Mutating an antibody against YtzH-like protein

The target is YtzH-like protein from Bacillales: MPLNEQHQLTILQDILKNHQVDCCGTVSECQQLERLIQSLIGNQQVDEQMKNTLMDVYNYSLNAQNSKNMDDHINQHQDRLSMWIDDLNNYNMT

The starting antibody Fv, numbered sequentially along each chain: VH: EVQLEESGPELVKPGASVKISCKASGYTFKDYDINWLRQKPGQGLEWIGWVSTRYSLNNEKFKDKATLTADTSSSIVYMHLSSLTSDDNAVYFCTRENELAPFAYWGEGTLLTVSS VL: DILMTQTPLSLPVSLGDQASISCRSSQSLVSYFGINRLEWYLQKPGQSPTLLIYKASNRDSGVPDRFSGSGSGTDFTLKISRVEAEDLGVYYCFQDLQDPLTFGAGTKLEVK

In silico complex, binder last:
């Protein structure tokens, strides 16, 4: 993976980990998740499983920023956040 | 009520570095990113990158030119520009996003002049 | 990178005329959820840019209804139904779909 895309993926993972650990987030973090995912899909060839994970995170970020209580939304997705973080850690670039 | 106060004009020598600041007020600083843009004389706009209290991402074009940082305690965002040449002559804007668009609030711009 | 091409680069008009500015992207600006990630900005002489239109067709608060945005995918248009002196300046289209974020080169709206 090129260095810029590695940095984008690192930021994506760090935002998700911070949502999981802190149980809070910001509108800007959700908007950055969306842009990072769009950039990764648009500039990289990803397998279908990784694409599905990225699309699930994309939907999560959109719903989080539109929710009345973002912290409740994040808390409700703790199991999903764990799964997504594990999937992203196992991502293998070819 | 949202205000972005940029530092004043800079006149510098080639090869020097400069640090431009953007003081944010009127909102909860950690909740929104600040973007930096540049506009060379008589030319259009270029996106340099964004910075938050925890993250930053540069346009790859500016990866070795600009370093974006934030000081949460003072609510100030900084852009450090290195190895200045006349190609860096521009007005530099800081902007804040809202929920709808990335450049909803704008600073007045900082004029940078690199004299040869 | 997504290339944004604006035409024309200069648009001389008489006050009261209709103006039309085109923006074409090198790839679709439609997000996964079907939203066109395209904005229009106006920079009046000696001022910072200001937001006019977001998500291709939505006017920002305080923008007069003589401004309208349309288009989808790769082809977008900004129309001004009756140009006023305060509308003069440079118009930029902009995509916020993916990094790096990119602008069109601008269209200067000026009096004939």
């Amino acid at each position: 993976m090129p260095l810029n895309e590695q940095h984008q993926l690192t930021i994506l993972q760090d935002i998700l980990k911070n949502h999981q650990v802190d149980c809070c987030g910001t509108v800007s973090e959700c908007q950055q998740l969306e842009r990072l995912i769009q950039s990764l899909i648009g500039n990289q060839q990803v397998d279908e499983q990784m694409k599905n994970t990225l699309m699930d995170v994309y939907n999560y970020s959109l719903n989080a920023q539109n929710s009345k209580n973002m912290d409740d939304h994040i808390n409700q997705h703790q199991d999903r956040l764990s799964m997504w973080i594990d999937d992203l850690n196992n991502y293998n670039m070819t | 009520e949202v205000q972005l106060e940029e530092s004043g004009p800079e006149l510098v020598k080639p090869g020097a570095s400069v640090k431009i600041s953007c003081k944010a007020s009127g909102y909860t600083f950690k909740d929104y990113d600040i973007n930096w843009l540049r506009q060379k004389p008589g030319q259009g706009l270029e996106w340099i990158g964004w910075v938050s209290t925890r993250y930053s991402l540069n346009n790859e074009k500016f990866k070795d030119k600009a370093t974006l940082t934030a000081d949460t305690s003072s609510s100030i965002v900084y852009m450090h520009l290195s190895s200045l040449t006349s190609d860096d002559n521009a007005v530099y804007f800081c902007t804040r996003e809202n929920e709808l668009a990335p450049f909803a609030y704008w600073g007045e711009g900082t004029l940078l002049t690199v004299s040869s | 990178d997504i290339l944004m091409t604006q035409t024309p680069l200069s648009l001389p008009v008489s006050l009261g005329d209709q103006a039309s500015i085109s923006c074409r992207s090198s790839q679709s600006l439609v997000s996964y959820f079907g939203i066109n990630r395209l904005e229009w900005y106006l920079q009046k002489p000696g001022q910072s840019p200001t937001l006019l239109i977001y998500k291709a067709s939505n006017r920002d608060s305080g923008v007069p209804d003589r401004f309208s945005g349309s288009g989808s995918g790769t082809d977008f248009t900004l129309k001004i139904s009756r140009v006023e002196a305060e509308d003069l300046g440079v118009y930029y289209c902009f995509q916020d779909l993916q990094d790096p974020l990119t602008f069109g080169a601008g269209t200067k709206l000026e009096v004939k």

All structures and binding effects here are predictions from a model, and none should be taken as an experimental result.

Mutant 1. With the starting antibody as our baseline, we make heavy Asn58Lys, in CDR-H2. Computed binding stays about the same. Neither the asparagine nor the lysine holds a steady contact with the target, so the added length and positive charge apparently find nothing to act on. We keep the baseline.

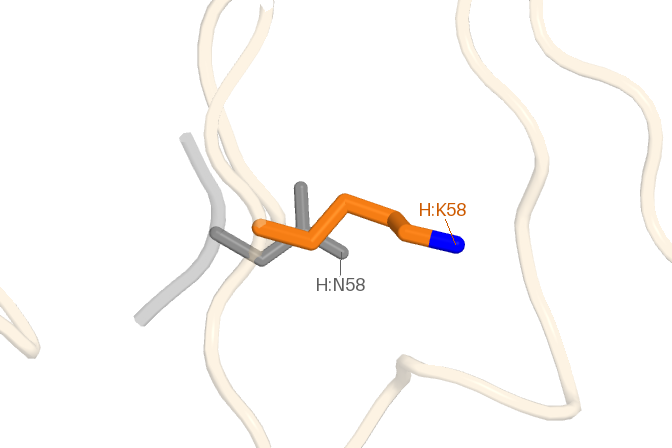
Heavy Asn58Lys, with the old side chain in gray and the new one in orange; target residues are blue in these close-ups, but none is near enough to appear here. Only one of the repeated predictions is pictured each time, with dashes for its possible hydrogen bonds; the text follows the consensus of the predictions, so the two can differ.

Mutant 2. Here we combine heavy Asp31Ala, in CDR-H1, with heavy Leu57Gly, in CDR-H2. The pair is computed to be strongly unfavorable. In the baseline, the backbone of heavy Asp31 hydrogen-bonds to target Ser28, and heavy Leu57 lies against target His7, Gln8 and Ile11. The mutant cannot be placed on the target with any confidence, so we have no new contacts to read. Glycine removes a hydrophobic side chain and may loosen the loop, but we cannot separate that from the loss of the aspartate. Neither mutation is kept.

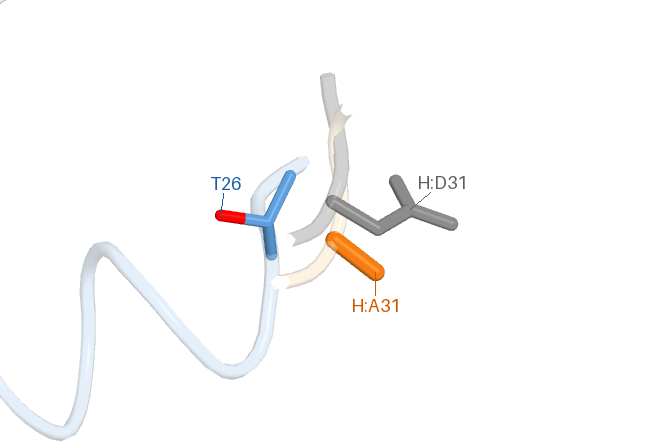
Heavy Asp31Ala, shown with target Thr26.

Mutant 3. We pair heavy Asp33Ala, in CDR-H1, with light Tyr32Phe, in CDR-L1. Computed binding goes up. At heavy 33, a hydrogen bond to target Gln32 gives way to a faint touch on target Ser28 and Gln32. At light 32, tyrosine rests only on target Met55, whereas phenylalanine also reaches Gln38, Ile41 and Tyr58. Without its hydroxyl, the ring seems to settle better into this largely hydrophobic patch. Elsewhere, heavy Glu97 loses its salt bridge to target Arg35 and gains a hydrogen bond to target Ser28. This comparison alone cannot divide the credit, and both mutations enter the new baseline.

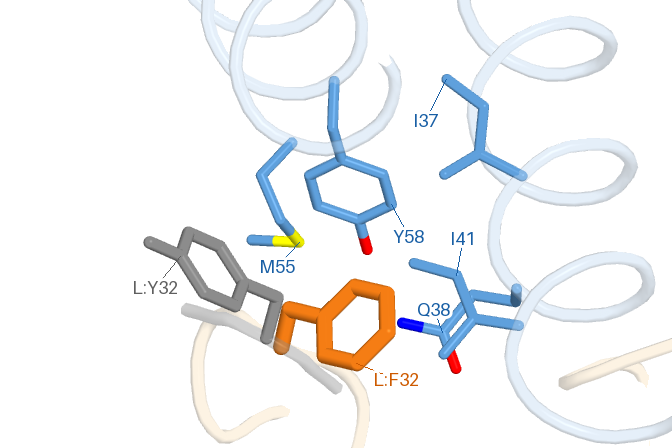
Light Tyr32Phe, shown with target Ile37, Gln38, Ile41, Met55 and Tyr58.

Mutant 4. Next is light Ser31Gln, in CDR-L1, which is computed to be unfavorable. Serine only grazes target Gln38 and Tyr58, while the longer glutamine leans on Tyr58 and hydrogen-bonds to it. That looks like a gain, so the contacts do not explain the result. The baseline keeps its serine.

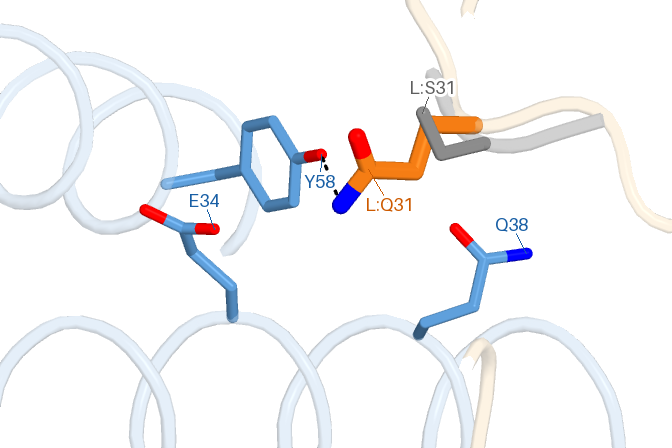
Light Ser31Gln, shown with target Glu34, Gln38 and Tyr58.

Mutant 5. Now we make light Ser31Asn together with light Asp99Tyr, in CDR-L3. This combination is computed to be favorable. Asparagine, like serine, only brushes target Gln38 and Tyr58. Light Asp99 makes backbone hydrogen bonds to target Ser39 and Asn43; tyrosine retains the bond to Ser39 and lays its ring against target Arg35 and Leu36. An aromatic face plausibly suits both the arginine and the leucine. Meanwhile, target Arg35 regains its salt bridge with heavy Glu97 and picks up a backbone hydrogen bond with light Asp96, although the like-charged light Arg37 also comes close. Position 99 shows the more visible change, but neither mutation is tested alone. We carry both forward as the baseline.

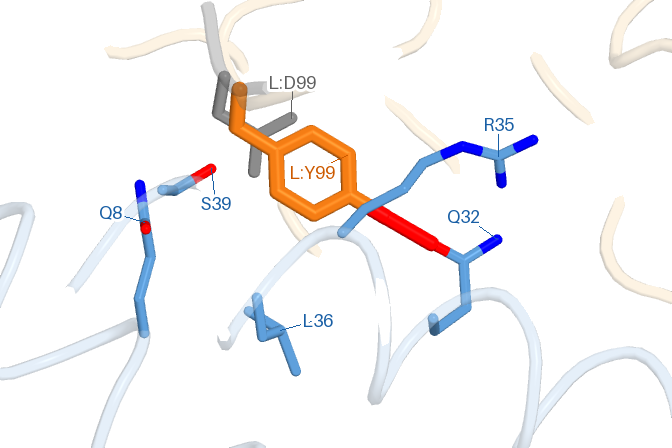
Light Asp99Tyr, shown with target Gln8, Gln32, Arg35, Leu36 and Ser39.

Mutant 6. With heavy Leu57Thr and light Leu97Met, the latter in CDR-L3, computed binding goes down. Heavy Leu57 sits against target Ile11, and the shorter, more polar threonine only skims Ile11 and His7. Methionine preserves the contact of light Leu97 with target Gln38 and adds a backbone hydrogen bond to it. Elsewhere, heavy Asn98 loses its backbone bond to target Gln31, and light Asp96 its bond to target Arg35. Weaker hydrophobic contact at heavy 57 is a reasonable suspect, though either mutation could be responsible. The baseline stands.

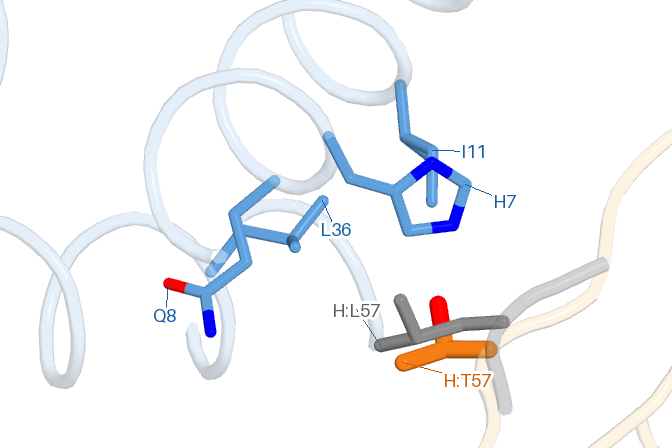
Heavy Leu57Thr, shown with target His7, Gln8, Ile11 and Leu36.

Mutant 7. We turn to CDR-H3 with heavy Glu97Tyr. The mutation is computed to be unfavorable. Glutamate touches and hydrogen-bonds to target Ser28 and forms a salt bridge with target Arg35. Tyrosine still lies against Arg35 and finds a hydrogen bond to target Gln31, but it offers no charge and leaves Ser28 behind. Heavy Ala33 and Asn98 also lose backbone bonds to the target. The inference is that a carboxylate suits this polar, positively charged spot better than a bulky ring does, and Glu97 stays.

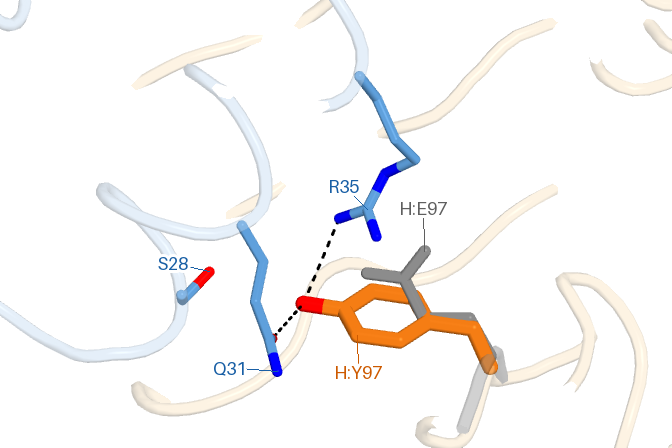
Heavy Glu97Tyr, with the old binder laid onto the new pose, shown with target Ser28, Gln31 and Arg35.

Mutant 8. This mutant carries heavy Tyr32Leu, in CDR-H1, and light Asn31Ser. Computed binding falls. Leucine makes firmer contact with target Ser28 than tyrosine does, and serine at light 31 is as loosely engaged with target Gln38 and Tyr58 as asparagine. The losses appear in CDR-H3, where heavy Glu97 no longer sits snugly against target Ser28 and heavy Asn98 loses its backbone bond to target Gln31. The leucine may disturb that neighboring loop, but we cannot rule out a cost from the serine. We keep neither.

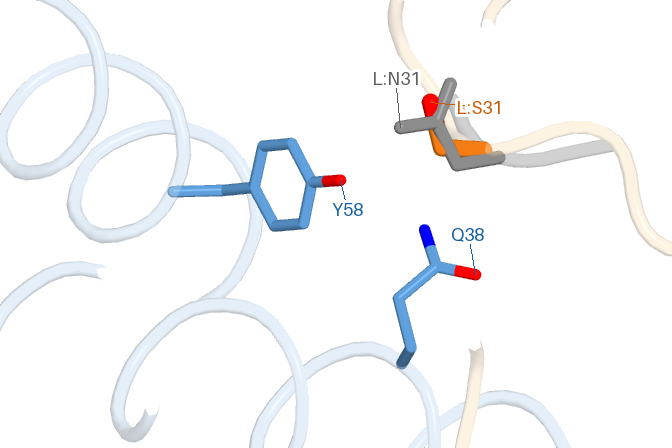
Light Asn31Ser, shown with target Gln38 and Tyr58.

Mutant 9. Light Phe32Tyr restores the starting residue at that position, and computed binding goes down. Phenylalanine contacts target Gln38, Ile41, Met55 and Tyr58, while tyrosine retreats to Met55 alone. Heavy Ala33 and Glu97 also lose their hydrogen bonds to target Ser28. Because this is a single mutation, it supports the idea that phenylalanine contributes to the predicted gain in mutant 3. The patch probably has no good place for a hydroxyl. Phenylalanine remains in the baseline.

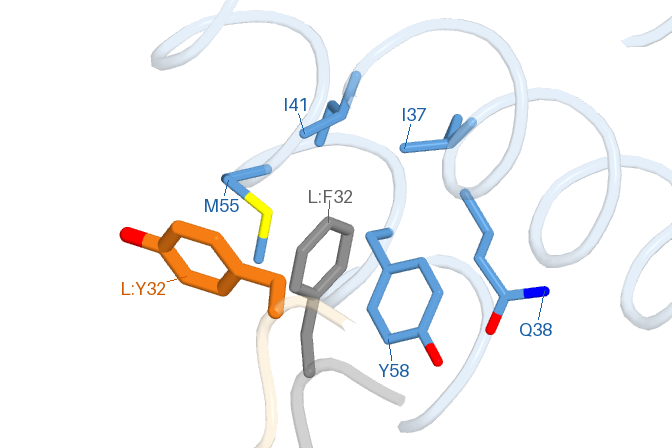
Light Phe32Tyr, shown with target Ile37, Gln38, Ile41, Met55 and Tyr58.

Mutant 10. We combine heavy Arg54His, in CDR-H2, with light Leu97Lys. Together they are computed to be unfavorable. Heavy Arg54 rests on target Asn18 and forms a salt bridge with target Asp22. Histidine, shorter and mostly neutral, does neither and only grazes target Glu29. At light 97, lysine trades the leucine's side-chain contact with target Gln38 for a backbone hydrogen bond. Each site gives something up, so both may contribute, and the baseline is unchanged.

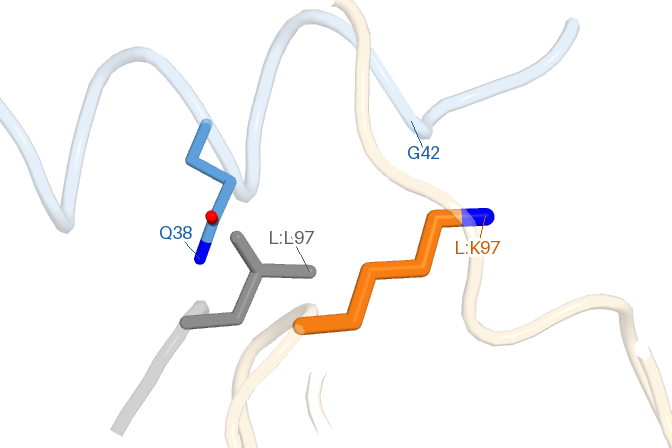
Light Leu97Lys, shown with target Gln38 and Gly42.

Mutant 11. Now we make light Leu97Tyr on its own. Computed binding drops. Tyrosine keeps the contact with target Gln38, adds a backbone hydrogen bond to it and extends to target Gly42. Across the interface, however, heavy Ala33 and Glu97 lose their hydrogen bonds to target Ser28. One reading is that a longer side chain here shifts the antibody at the heavy chain's expense, which would also fit the contacts lost in the methionine and lysine mutants. We stay with leucine.

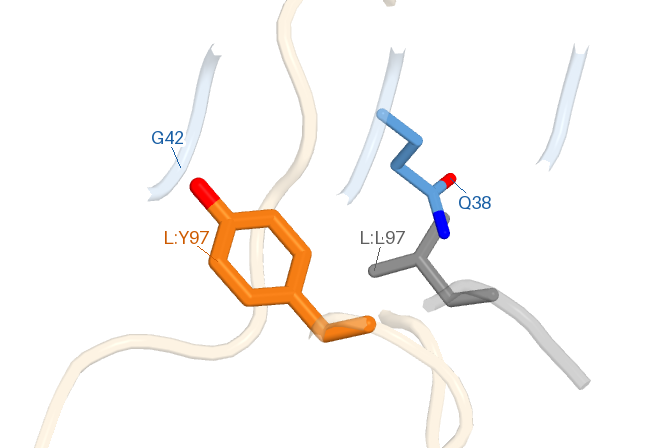
Light Leu97Tyr, shown with target Gln38 and Gly42.

Mutant 12. Heavy Tyr55Ala, in CDR-H2, comes with light Asn31Phe, and the pair is computed to be unfavorable. Heavy Tyr55 covers target Ile11, Asp14, Ile15 and Glu29 and hydrogen-bonds to Asn18, so both its ring and its polar character find partners. Alanine retains just a slight touch on Ile11. Phenylalanine at light 31 lies against target Gln38 and Tyr58, but its neighbor, light Phe32, loses target Gln38 and Ile41. An emptied heavy-chain site and competition between adjacent rings are both plausible costs. Neither mutation goes forward.

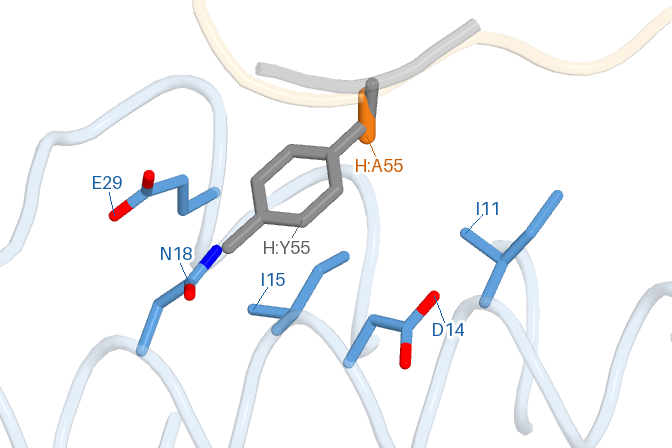
Heavy Tyr55Ala, shown with target Ile11, Asp14, Ile15, Asn18 and Glu29.

Mutant 13. With light Phe32Leu and light Tyr99Arg, computed binding goes down sharply. Leucine reaches only target Tyr58, giving up the phenylalanine's contacts with Gln38, Ile41 and Met55. Arginine keeps the backbone bond to target Ser39 and adds a hydrogen bond to target Gln32, but it loses the ring's contacts with target Arg35 and Leu36 and puts a positive charge beside Arg35. Lost aromatic surface and charge repulsion could each matter, in proportions we cannot tell. The baseline keeps both rings.

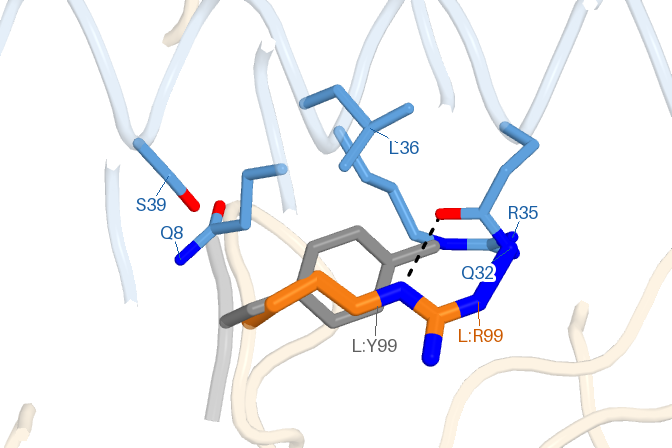
Light Tyr99Arg, shown with target Gln8, Gln32, Arg35, Leu36 and Ser39.

Mutant 14. Here we have heavy Leu57Ala and light Leu101Phe, in CDR-L3. The combination is computed to be strongly unfavorable. Alanine scarcely reaches target Ile11, on which heavy Leu57 rests. Phenylalanine presses against target Arg35, which light Leu101 only brushes, and might crowd that region. Glycine, threonine and alanine at heavy 57 all appear in mutants with lower computed binding. That suggests a need for a sizable hydrophobic side chain, although each comes with a second mutation. We retain both leucines.

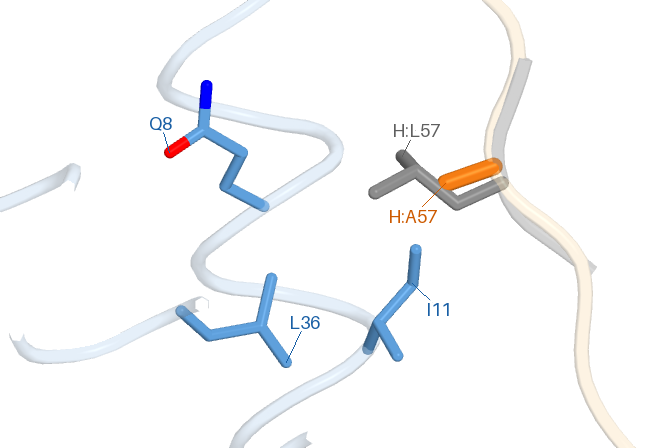
Heavy Leu57Ala, shown with target Gln8, Ile11 and Leu36.

Mutant 15. We make light Phe33Ser, in CDR-L1, and computed binding goes up. Phenylalanine lies against target Tyr58, Asn59 and Leu62, whereas serine only skims Tyr58 and Leu62. Here the contacts do not account for the outcome. Perhaps the smaller, polar side chain lets the loop sit more comfortably, but that is conjecture. This mutant becomes the baseline.

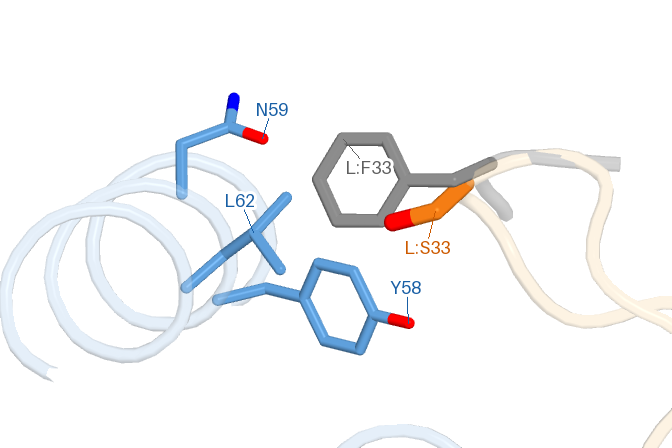
Light Phe33Ser, shown with target Tyr58, Asn59 and Leu62.

Mutant 16. We pair light Ser33Phe with light Tyr99Leu. Computed binding falls steeply. Phenylalanine returns to target Tyr58 and Asn59, undoing the preceding mutation. Leucine keeps the tyrosine's backbone bonds to target Ser39 and Asn43 and its contacts with Arg35 and Ser39, but exchanges target Leu36 for Gln8. Heavy Glu97 also lets go of target Ser28. We already expect a cost from the phenylalanine, and the size of the drop suggests that leucine adds its own. The baseline stands.

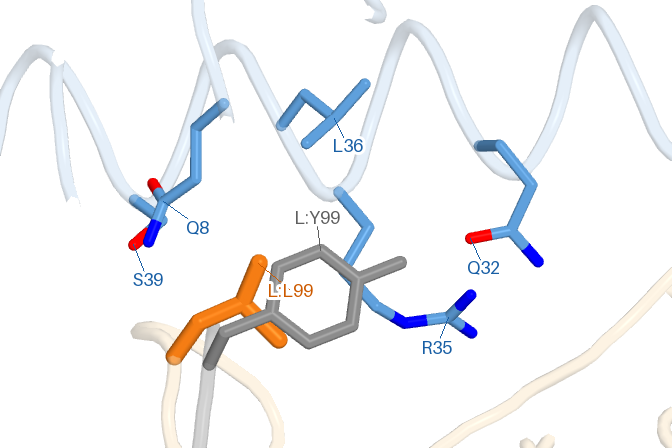
Light Tyr99Leu, shown with target Gln8, Gln32, Arg35, Leu36 and Ser39.

The best design overall is mutant 15, which carries heavy Asp33Ala and light Ser31Asn, Tyr32Phe, Phe33Ser and Asp99Tyr. Its computed binding is far above that of the starting antibody, and its interface is predicted with confidence.

Its sequence is: VH: EVQLEESGPELVKPGASVKISCKASGYTFKDYAINWLRQKPGQGLEWIGWVSTRYSLNNEKFKDKATLTADTSSSIVYMHLSSLTSDDNAVYFCTRENELAPFAYWGEGTLLTVSS VL: DILMTQTPLSLPVSLGDQASISCRSSQSLVNFSGINRLEWYLQKPGQSPTLLIYKASNRDSGVPDRFSGSGSGTDFTLKISRVEAEDLGVYYCFQDLQYPLTFGAGTKLEVK

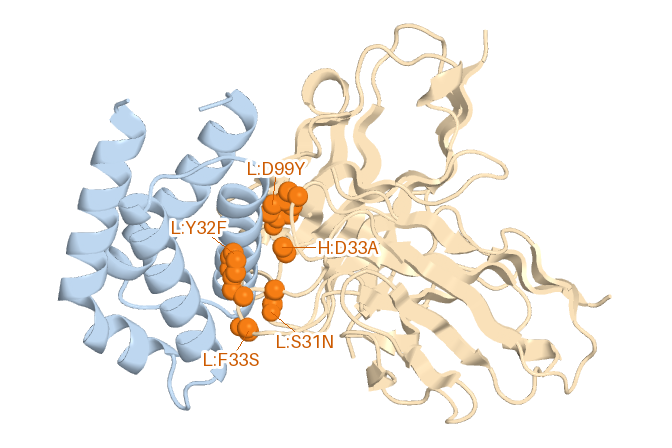
The whole final complex, with the target in pale blue, the binder in pale orange and the side chains that differ from the start as orange spheres.

So what does this mostly helical surface want from a binder? On the light chain, the predictions favor phenylalanine at 32, a ring without a hydroxyl, against target Ile37, Gln38, Ile41, Met55 and Tyr58. Beside it they favor a small serine at 33 and, less certainly, asparagine at 31, which hydrogen-bonds to target Tyr58 in the final model. They prefer leucine at light 97, against target Gln38, and tyrosine at light 99, across target Arg35, Leu36 and Ser39.

On the heavy chain, they favor an acidic Glu97, which bonds to target Ser28 and shares target Arg35 with light Asp96. The evidence from paired mutations also points to keeping heavy Arg54 for target Asp22, an aromatic heavy Tyr55 over target Ile11 and Ile15, and a hydrophobic heavy Leu57 beside target Ile11.

The predictions argue against shrinking those CDR-H2 side chains, adding positive charge near target Arg35, or lengthening the side chains at light 31 and 97. An extra local contact is no guarantee of better computed binding, particularly when the heavy chain loses its hold on target Ser28 or Gln31 in exchange.